Engineer: The target is a DUF503 domain-containing protein from an unclassified Fusibacter.

Target sequence: MEEDLMTIAVMTVILYTPMCHDLKCKRRIVKSTKDKLSGHFNVSVAECDYHEDYHRALIGIAMIGSDARYLEAKIQTVINFLEKTVTVDFDIVEQTIEKW

Starting antibody Fv, with heavy (HC) and light (LC) chains each numbered sequentially: VH: QVQLVQSGAEVKKPGSSVKVSCKASGGSFNVDAVSWVRQAPGQGLEWMGGIFFVRGVANYAQKFQGRVTITADESTSTAYMELSSLRSEDTAVYYCARRLPRGPRVRYLDVWGQGTMVTVSS VL: QSVLTQPPSVSGAPGQRVTISCTGGNSNSEGGNYVHWYQQLPGAAPKLLIYGDDQRPSGVPDRFSGSQSGTSASLAITGLQADDEADYYCQSSDVFKRIMFFGGGTQLTVL

Predicted complex (target, then binder):
Amino acid sequence: MEEDLMTIAVMTVILYTPMCHDLKCKRRIVKSTKDKLSGHFNVSVAECDYHEDYHRALIGIAMIGSDARYLEAKIQTVINFLEKTVTVDFDIVEQTIEKW
Amino acid sequence: QVQLVQSGAEVKKPGSSVKVSCKASGGSFNVDAVSWVRQAPGQGLEWMGGIFFVRGVANYAQKFQGRVTITADESTSTAYMELSSLRSEDTAVYYCARRLPRGPRVRYLDVWGQGTMVTVSS
Amino acid sequence: QSVLTQPPSVSGAPGQRVTISCTGGNSNSEGGNYVHWYQQLPGAAPKLLIYGDDQRPSGVPDRFSGSQSGTSASLAITGLQADDEADYYCQSSDVFKRIMFFGGGTQLTVL
Repeated sequence: MEEDLMTIAVMTVILYTPMCHDLKCKRRIVKSTKDKLSGHFNVSVAECDYHEDYHRALIGIAMIGSDARYLEAKIQTVINFLEKTVTVDFDIVEQTIEKW
Repeated sequence: QVQLVQSGAEVKKPGSSVKVSCKASGGSFNVDAVSWVRQAPGQGLEWMGGIFFVRGVANYAQKFQGRVTITADESTSTAYMELSSLRSEDTAVYYCARRLPRGPRVRYLDVWGQGTMVTVSS
Repeated sequence: QSVLTQPPSVSGAPGQRVTISCTGGNSNSEGGNYVHWYQQLPGAAPKLLIYGDDQRPSGVPDRFSGSQSGTSASLAITGLQADDEADYYCQSSDVFKRIMFFGGGTQLTVL
């Protein structure tokens, strides 16, 4: 009923880009992934690690809501979207839901 | 070719702890995630937990939560599993295994260590 | 809690076909997960046999095959050989809980 607390979900995704021979190739894949996520969901997306590695990237995804169950469902929707649209192997490294 | 080499067999007393190591050789960047699986004598395989080397993010089977700690050292391509408050039921072979990163729904273990026998007896 | 159920044992004669079932699994309402299979020969570490329901790693003979229907998975072994006598485990995972789990194992005896 009255949940005044802000709830935050954070998810980190590792992308594997073994076909890339330079950073420009990897960064194009990262940009495409970020653009698809931001275009389809109300989320904040950033490359968080492996900036100098052209064979992998760590992507952070964050979202805010008033309700943890809503954010759990949204995380599942984001994962399903990634499975359908990302053309490289990937996995979910971490996901958390925290009240503020 | 990636190989996982584990530390040697150990004999422990009840109430003590054991720490088993698992070192990847033959390509450190080919091992981003490791799981630990144990097998008591005459029993089946039991997943204990796993870790991503990136950020050292570990997760555990509920049965072992609070007794197991899994860590990794990316610089040496080595994972560790520490099991505390040992009981005789913890007598088992402990395996480490590489999780091949094919996707969140395709999590399988393609390379296995040789196993480490841990015997808990008084 | 997800549970994979396997028969405790199966048997067959040389040259025959056997199947090992693996039923149950992760909640499909939270996204279905693939089933993987491992062979464990006596005294050895487990070895990956089938991944992604039906994919064979390099070096695994095509007489080993996997299939899946609903919440049930199956490992088939044709042309049964004495060297196939081993324990077989199915394995799956839960994406959202980030856990993996094995079936109880099936002891295959070649008569």

Analyst: All structures and binding effects here come from computation, not measurement.

Engineer: The first trial swaps HC Arg99 to Ser and HC Pro104 to Ser, both in CDR-H3. What happens?

Analyst: Predicted affinity decreases sharply, and no reliable binding mode emerges. In the incumbent, HC Arg99 forms a salt bridge with target Asp91, while HC Pro104 rests against target Ile79, Phe90 and Ile92. Serine offers neither the charge nor the nonpolar ring, so either loss could matter.

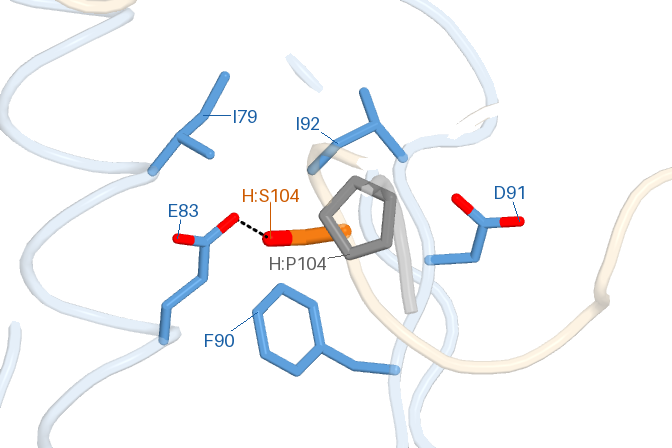
HC Pro104 to Ser near target Ile79, Phe90 and Ile92, with the old side chain gray, the new orange and target residues blue. Only one of the repeated predictions is pictured each time, with dashes for its possible hydrogen bonds; the description keeps to bonds found in a majority of the models.

Engineer: What about HC Val54 to Gln, in CDR-H2, with HC Pro104 to Ala?

Analyst: Predicted binding is greatly reduced, again without a trustworthy pose. HC Val54 normally touches target Tyr50 and Val93. Polar glutamine may suit that surface poorly, and alanine probably covers less of proline's hydrophobic patch.

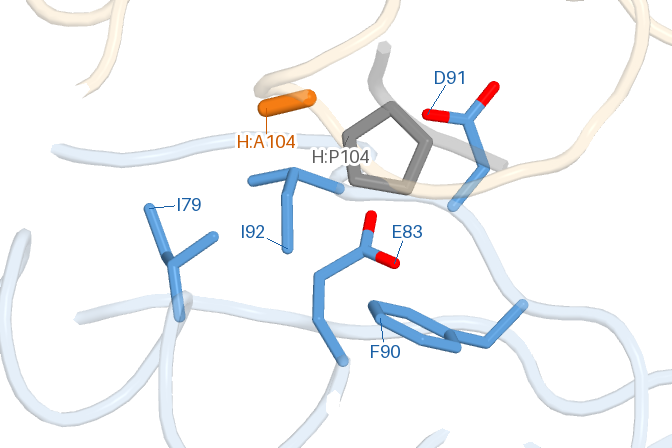
HC Pro104 to Ala, with target Ile79, Phe90 and Ile92.

Engineer: And HC Pro104 to Asp with LC Gly31 to His, in CDR-L1?

Analyst: Predicted affinity falls steeply, leaving the placement uncertain. LC Gly31 has no stable contact to lose, so I suspect the aspartate, which would bring charge to a nonpolar patch, though the swaps aren't separated.

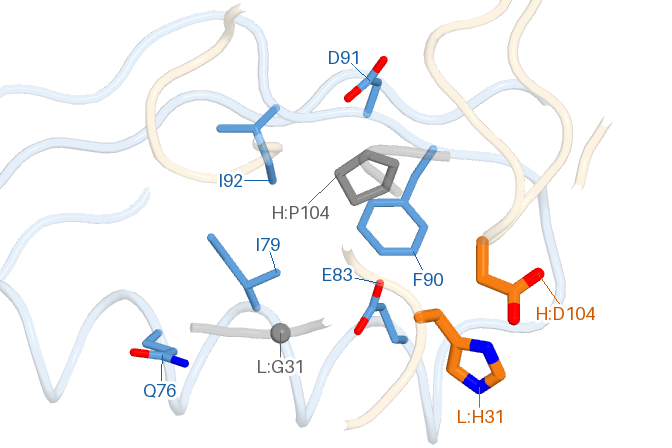
HC Pro104 to Asp and LC Gly31 to His, overlaid on the earlier pose near target Gln76, Ile79 and Phe90.

Engineer: How does HC Gly103 to Ser, in CDR-H3, fare?

Analyst: Predicted binding is essentially unchanged, so the incumbent stays. Glycine makes a backbone-to-backbone hydrogen bond with target Phe90, whereas serine only grazes target Glu83 and Phe90. Losing that bond has no evident cost here.

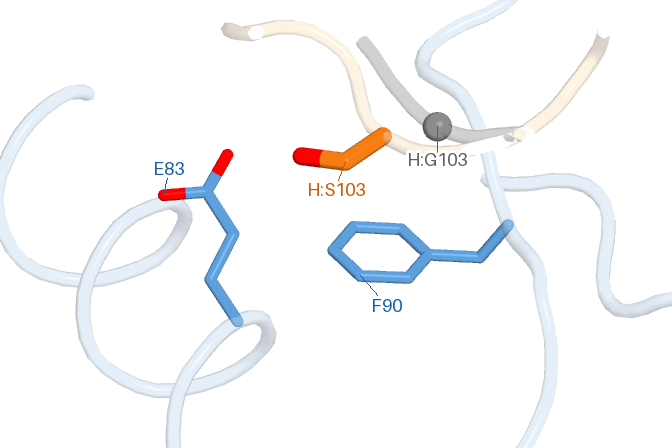
HC Gly103 to Ser, with target Glu83 and Phe90.

Engineer: Take HC Asp32 to Ile, in CDR-H1, with HC Arg105 to Thr, in CDR-H3.

Analyst: Predicted affinity decreases. Isoleucine lies against target Tyr16 but gives up aspartate's hydrogen bond to it and salt bridge to target Arg56. Threonine hydrogen-bonds to target Glu83, losing arginine's salt bridge there and its hydrogen bond to target Asn80. Removing both charge pairs plausibly explains the drop.

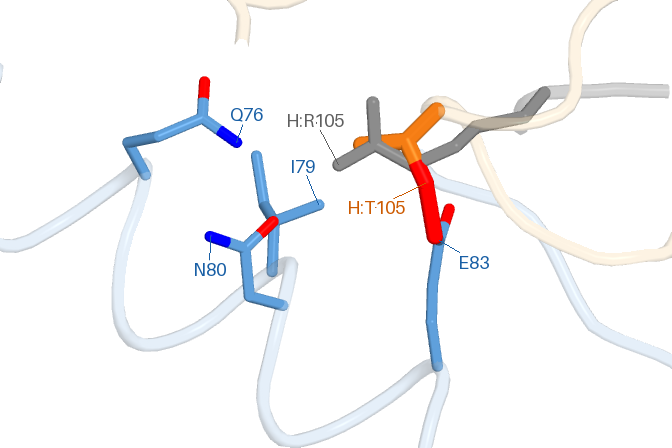
HC Arg105 to Thr, with target Asn80 and Glu83.

Engineer: What does LC Asn33 to Gly do, in CDR-L1?

Analyst: Predicted binding is improved, making this the incumbent. Neither residue touches the target consistently, so contacts don't explain the gain.

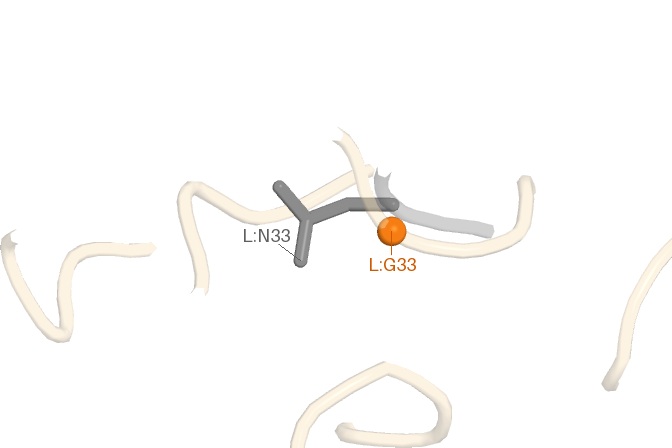
LC Asn33 to Gly, with no target residue close enough to draw.

Engineer: Next is HC Phe52 to Val, in CDR-H2, with HC Arg105 to Asn.

Analyst: Predicted binding is reduced. Phenylalanine covers target Asp91, Ile92 and Val93, while the smaller valine hardly reaches the first two. Asparagine hydrogen-bonds to target Gln76, Asn80 and Glu83 but cannot form a salt bridge. Those bonds apparently don't offset the losses, which include the pairing of HC Asp32 with target Arg56.

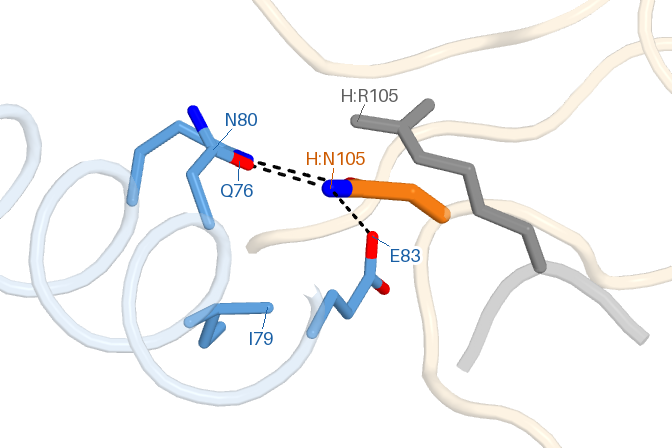
HC Arg105 to Asn, with target Gln76, Asn80 and Glu83.

Engineer: And LC Phe96 to Leu, in CDR-L3?

Analyst: Predicted affinity increases, and the swap is carried forward. Phenylalanine lies on target Gln76 and Ile79, with a backbone hydrogen bond to target Gln95. Leucine instead nestles against target Glu72, Ile75 and Gln95. A smaller, flexible hydrophobic group may fit better beside this helix.

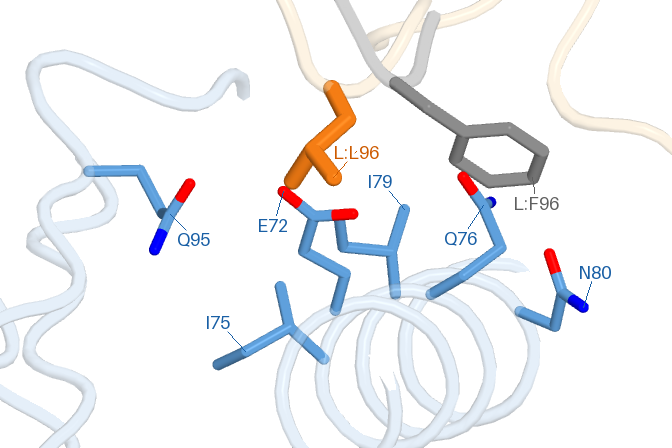
LC Phe96 to Leu, with target Glu72, Ile75, Gln76, Ile79 and Gln95.

Engineer: How about HC Pro101 to Ala, in CDR-H3, with LC Gly31 to Asn?

Analyst: The pair improves predicted binding and joins the incumbent. HC position 101 moves its contact from target Tyr16 to Asp91, while LC position 31 only brushes target Gln76 either way. HC Arg102 and Arg107 gain packing against target Asp89 and Asp91, respectively, and HC Arg55 gains a hydrogen bond to the backbone of target Cys48, though LC Leu96 loses some packing. Removing proline may let the loop settle, but neither swap is tested alone.

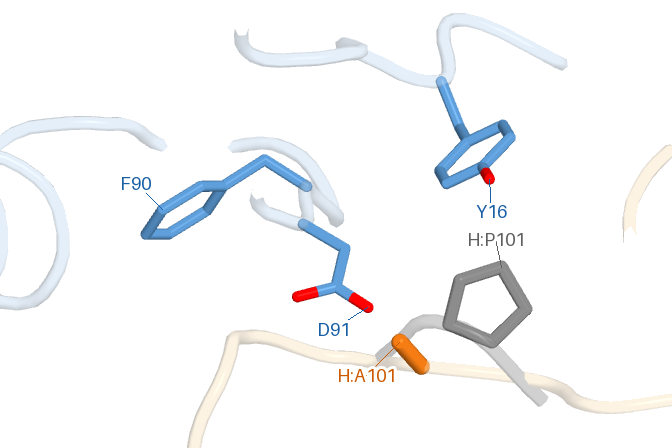
HC Pro101 to Ala, with target Tyr16, Phe90 and Asp91.

Engineer: What follows from HC Phe52 to His with HC Arg55 to Leu, both in CDR-H2?

Analyst: A large decrease in predicted affinity. Histidine leaves target Asp91, Ile92 and Val93 for Ile14. Leucine touches target Val93, abandoning arginine's salt bridge to target Asp49, hydrogen bond to Cys48 and packing on Leu58. The loop seems to lose hydrophobic and electrostatic anchors together.

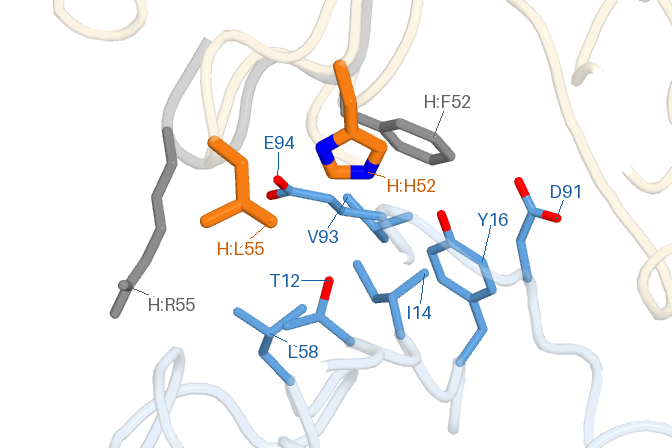
HC Phe52 to His and HC Arg55 to Leu, with target Ile14, Leu58, Asp91 and Val93.

Engineer: And LC Ser93 to Gly, in CDR-L3?

Analyst: Predicted binding stays about level, and the incumbent stands. Neither residue has a lasting target contact, although HC Phe52 slips off target Ile92.

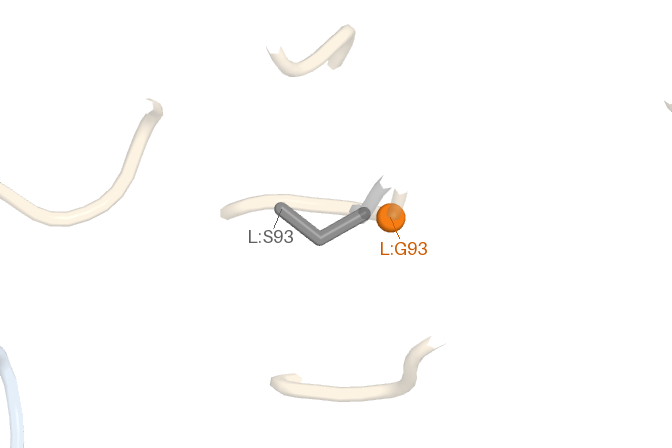
LC Ser93 to Gly, with no target residue within drawing range.

Engineer: Suppose HC Leu100 to Arg, in CDR-H3, accompanies HC Gly103 to Ser.

Analyst: Predicted affinity increases, so both enter the incumbent. Serine now keeps the backbone bond to target Phe90 and adds a hydrogen bond to target Glu83, while HC Pro104 gains contact with target Asp91. HC position 100 makes no steady contact either way, though arginine might complement this acidic surface from a distance. Serine alone was neutral in an earlier design, so the credit remains unassigned.

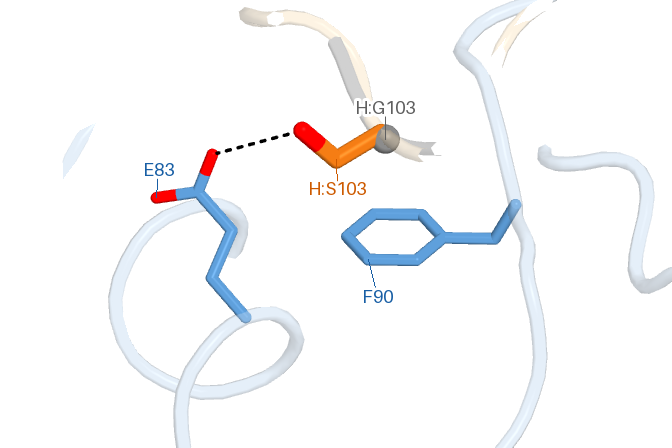
HC Gly103 to Ser, with target Glu83 and Phe90.

Engineer: What about HC Asp32 to Asn with HC Pro104 to Lys?

Analyst: Predicted binding is much reduced, and the pose shifts. Asparagine retains the hydrogen bond to target Tyr16 and also reaches target Ile14 and Arg56. Lysine leaves proline's hydrophobic patch for target Gln95 and a salt bridge with target Glu72, while HC Arg55 loses target Cys48 and Asp49. The new polar contacts appear to compensate poorly.

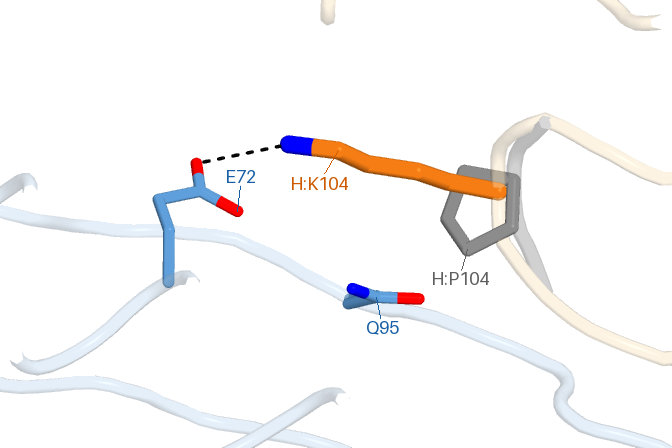
HC Pro104 to Lys near target Glu72 and Gln95, with the old binder overlaid on the new pose.

Engineer: And HC Pro104 to Leu with LC Leu96 to Phe?

Analyst: Predicted affinity drops substantially. HC Leu104 retains proline's partners and adds target Glu83, and LC Phe96 returns to target Gln76 and Ile79, which leucine only skimmed. Yet HC Arg102 loses its backbone bond to target Phe90, and HC Arg55 loses target Cys48 and Asp49. Proline may shape the loop as well as supply hydrophobic surface, although phenylalanine, less favored earlier, could contribute.

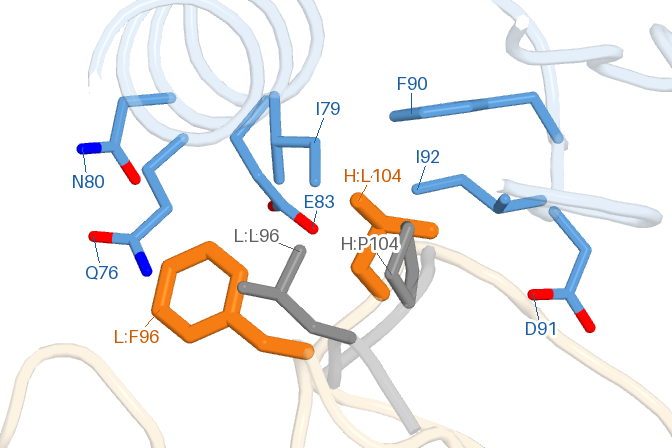
HC Pro104 to Leu and LC Leu96 to Phe, with target Gln76, Ile79, Glu83 and Phe90.

Engineer: How does HC Arg55 to Asp fare?

Analyst: This swap alone greatly reduces predicted binding. Aspartate keeps none of arginine's contacts with target Cys48, Asp49 and Leu58. The pose moves, and HC Val57 leaves target Val93 and Glu94. The shorter, negative side chain probably cannot bridge the gap and is repelled by target Asp49.

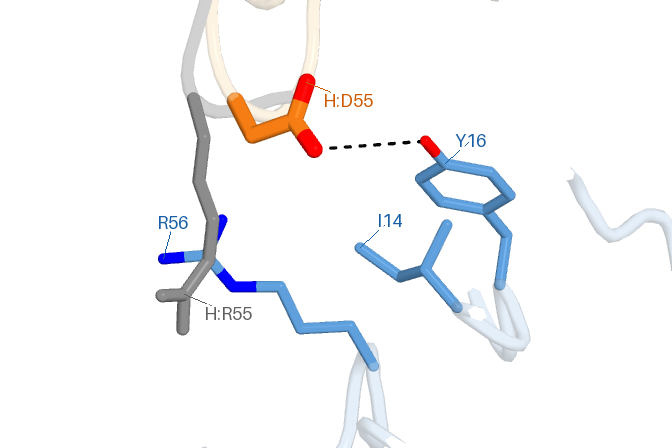
HC Arg55 to Asp near target Ile14, Tyr16 and Arg56, with the old binder overlaid on the new pose.

Engineer: And HC Val54 to Ile?

Analyst: Predicted binding is effectively unchanged, leaving the incumbent in place. Both residues sit against target Asp49 and Tyr50, so the extra carbon seems merely tolerated.

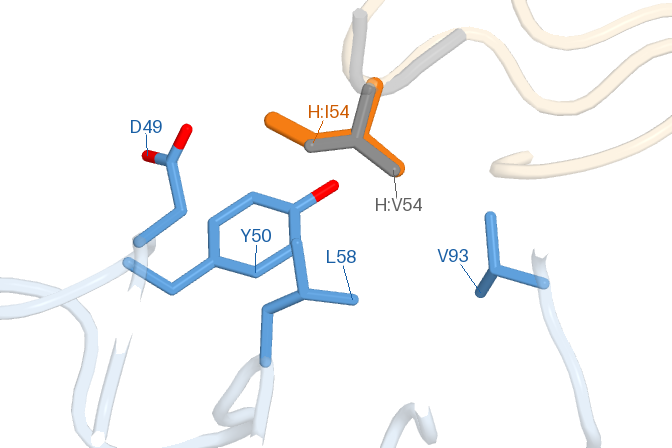
HC Val54 to Ile, with target Asp49 and Tyr50.

Engineer: Which design comes out best, and what does this target want?

Analyst: The incumbent, with far higher predicted affinity than the start and a confidently modelled interface. It carries HC Arg100, Ala101 and Ser103, plus LC Asn31, Gly33 and Leu96.

Its sequence: VH: QVQLVQSGAEVKKPGSSVKVSCKASGGSFNVDAVSWVRQAPGQGLEWMGGIFFVRGVANYAQKFQGRVTITADESTSTAYMELSSLRSEDTAVYYCARRRARSPRVRYLDVWGQGTMVTVSS VL: QSVLTQPPSVSGAPGQRVTISCTGGNSNSENGGYVHWYQQLPGAAPKLLIYGDDQRPSGVPDRFSGSQSGTSASLAITGLQADDEADYYCQSSDVLKRIMFFGGGTQLTVL

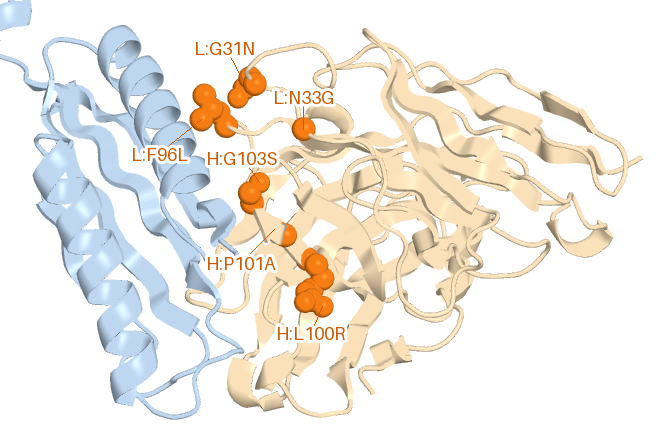
The final complex, with the target pale blue, the binder pale orange and changed side chains as orange spheres.

Analyst: The predictions favor positive side chains facing the target's acids: HC Arg55 at Asp49, HC Arg99 and Arg107 at Asp91, and HC Arg105 at Glu83. Of these, only HC Arg55 is tested alone. They also favor HC Pro104 on target Ile79, Phe90 and Ile92, beside backbone bonds from HC Arg102 and Ser103 to target Phe90. Every replacement of that proline fares far worse, although always alongside another swap.

Around this core, they favor aromatic HC Phe52 against target Val93, HC Asp32 hydrogen-bonding to target Tyr16, valine or isoleucine at HC position 54, and leucine at LC position 96. They argue against an acid at HC position 55, replacing the proline, or trading salt bridges for neutral hydrogen bonds.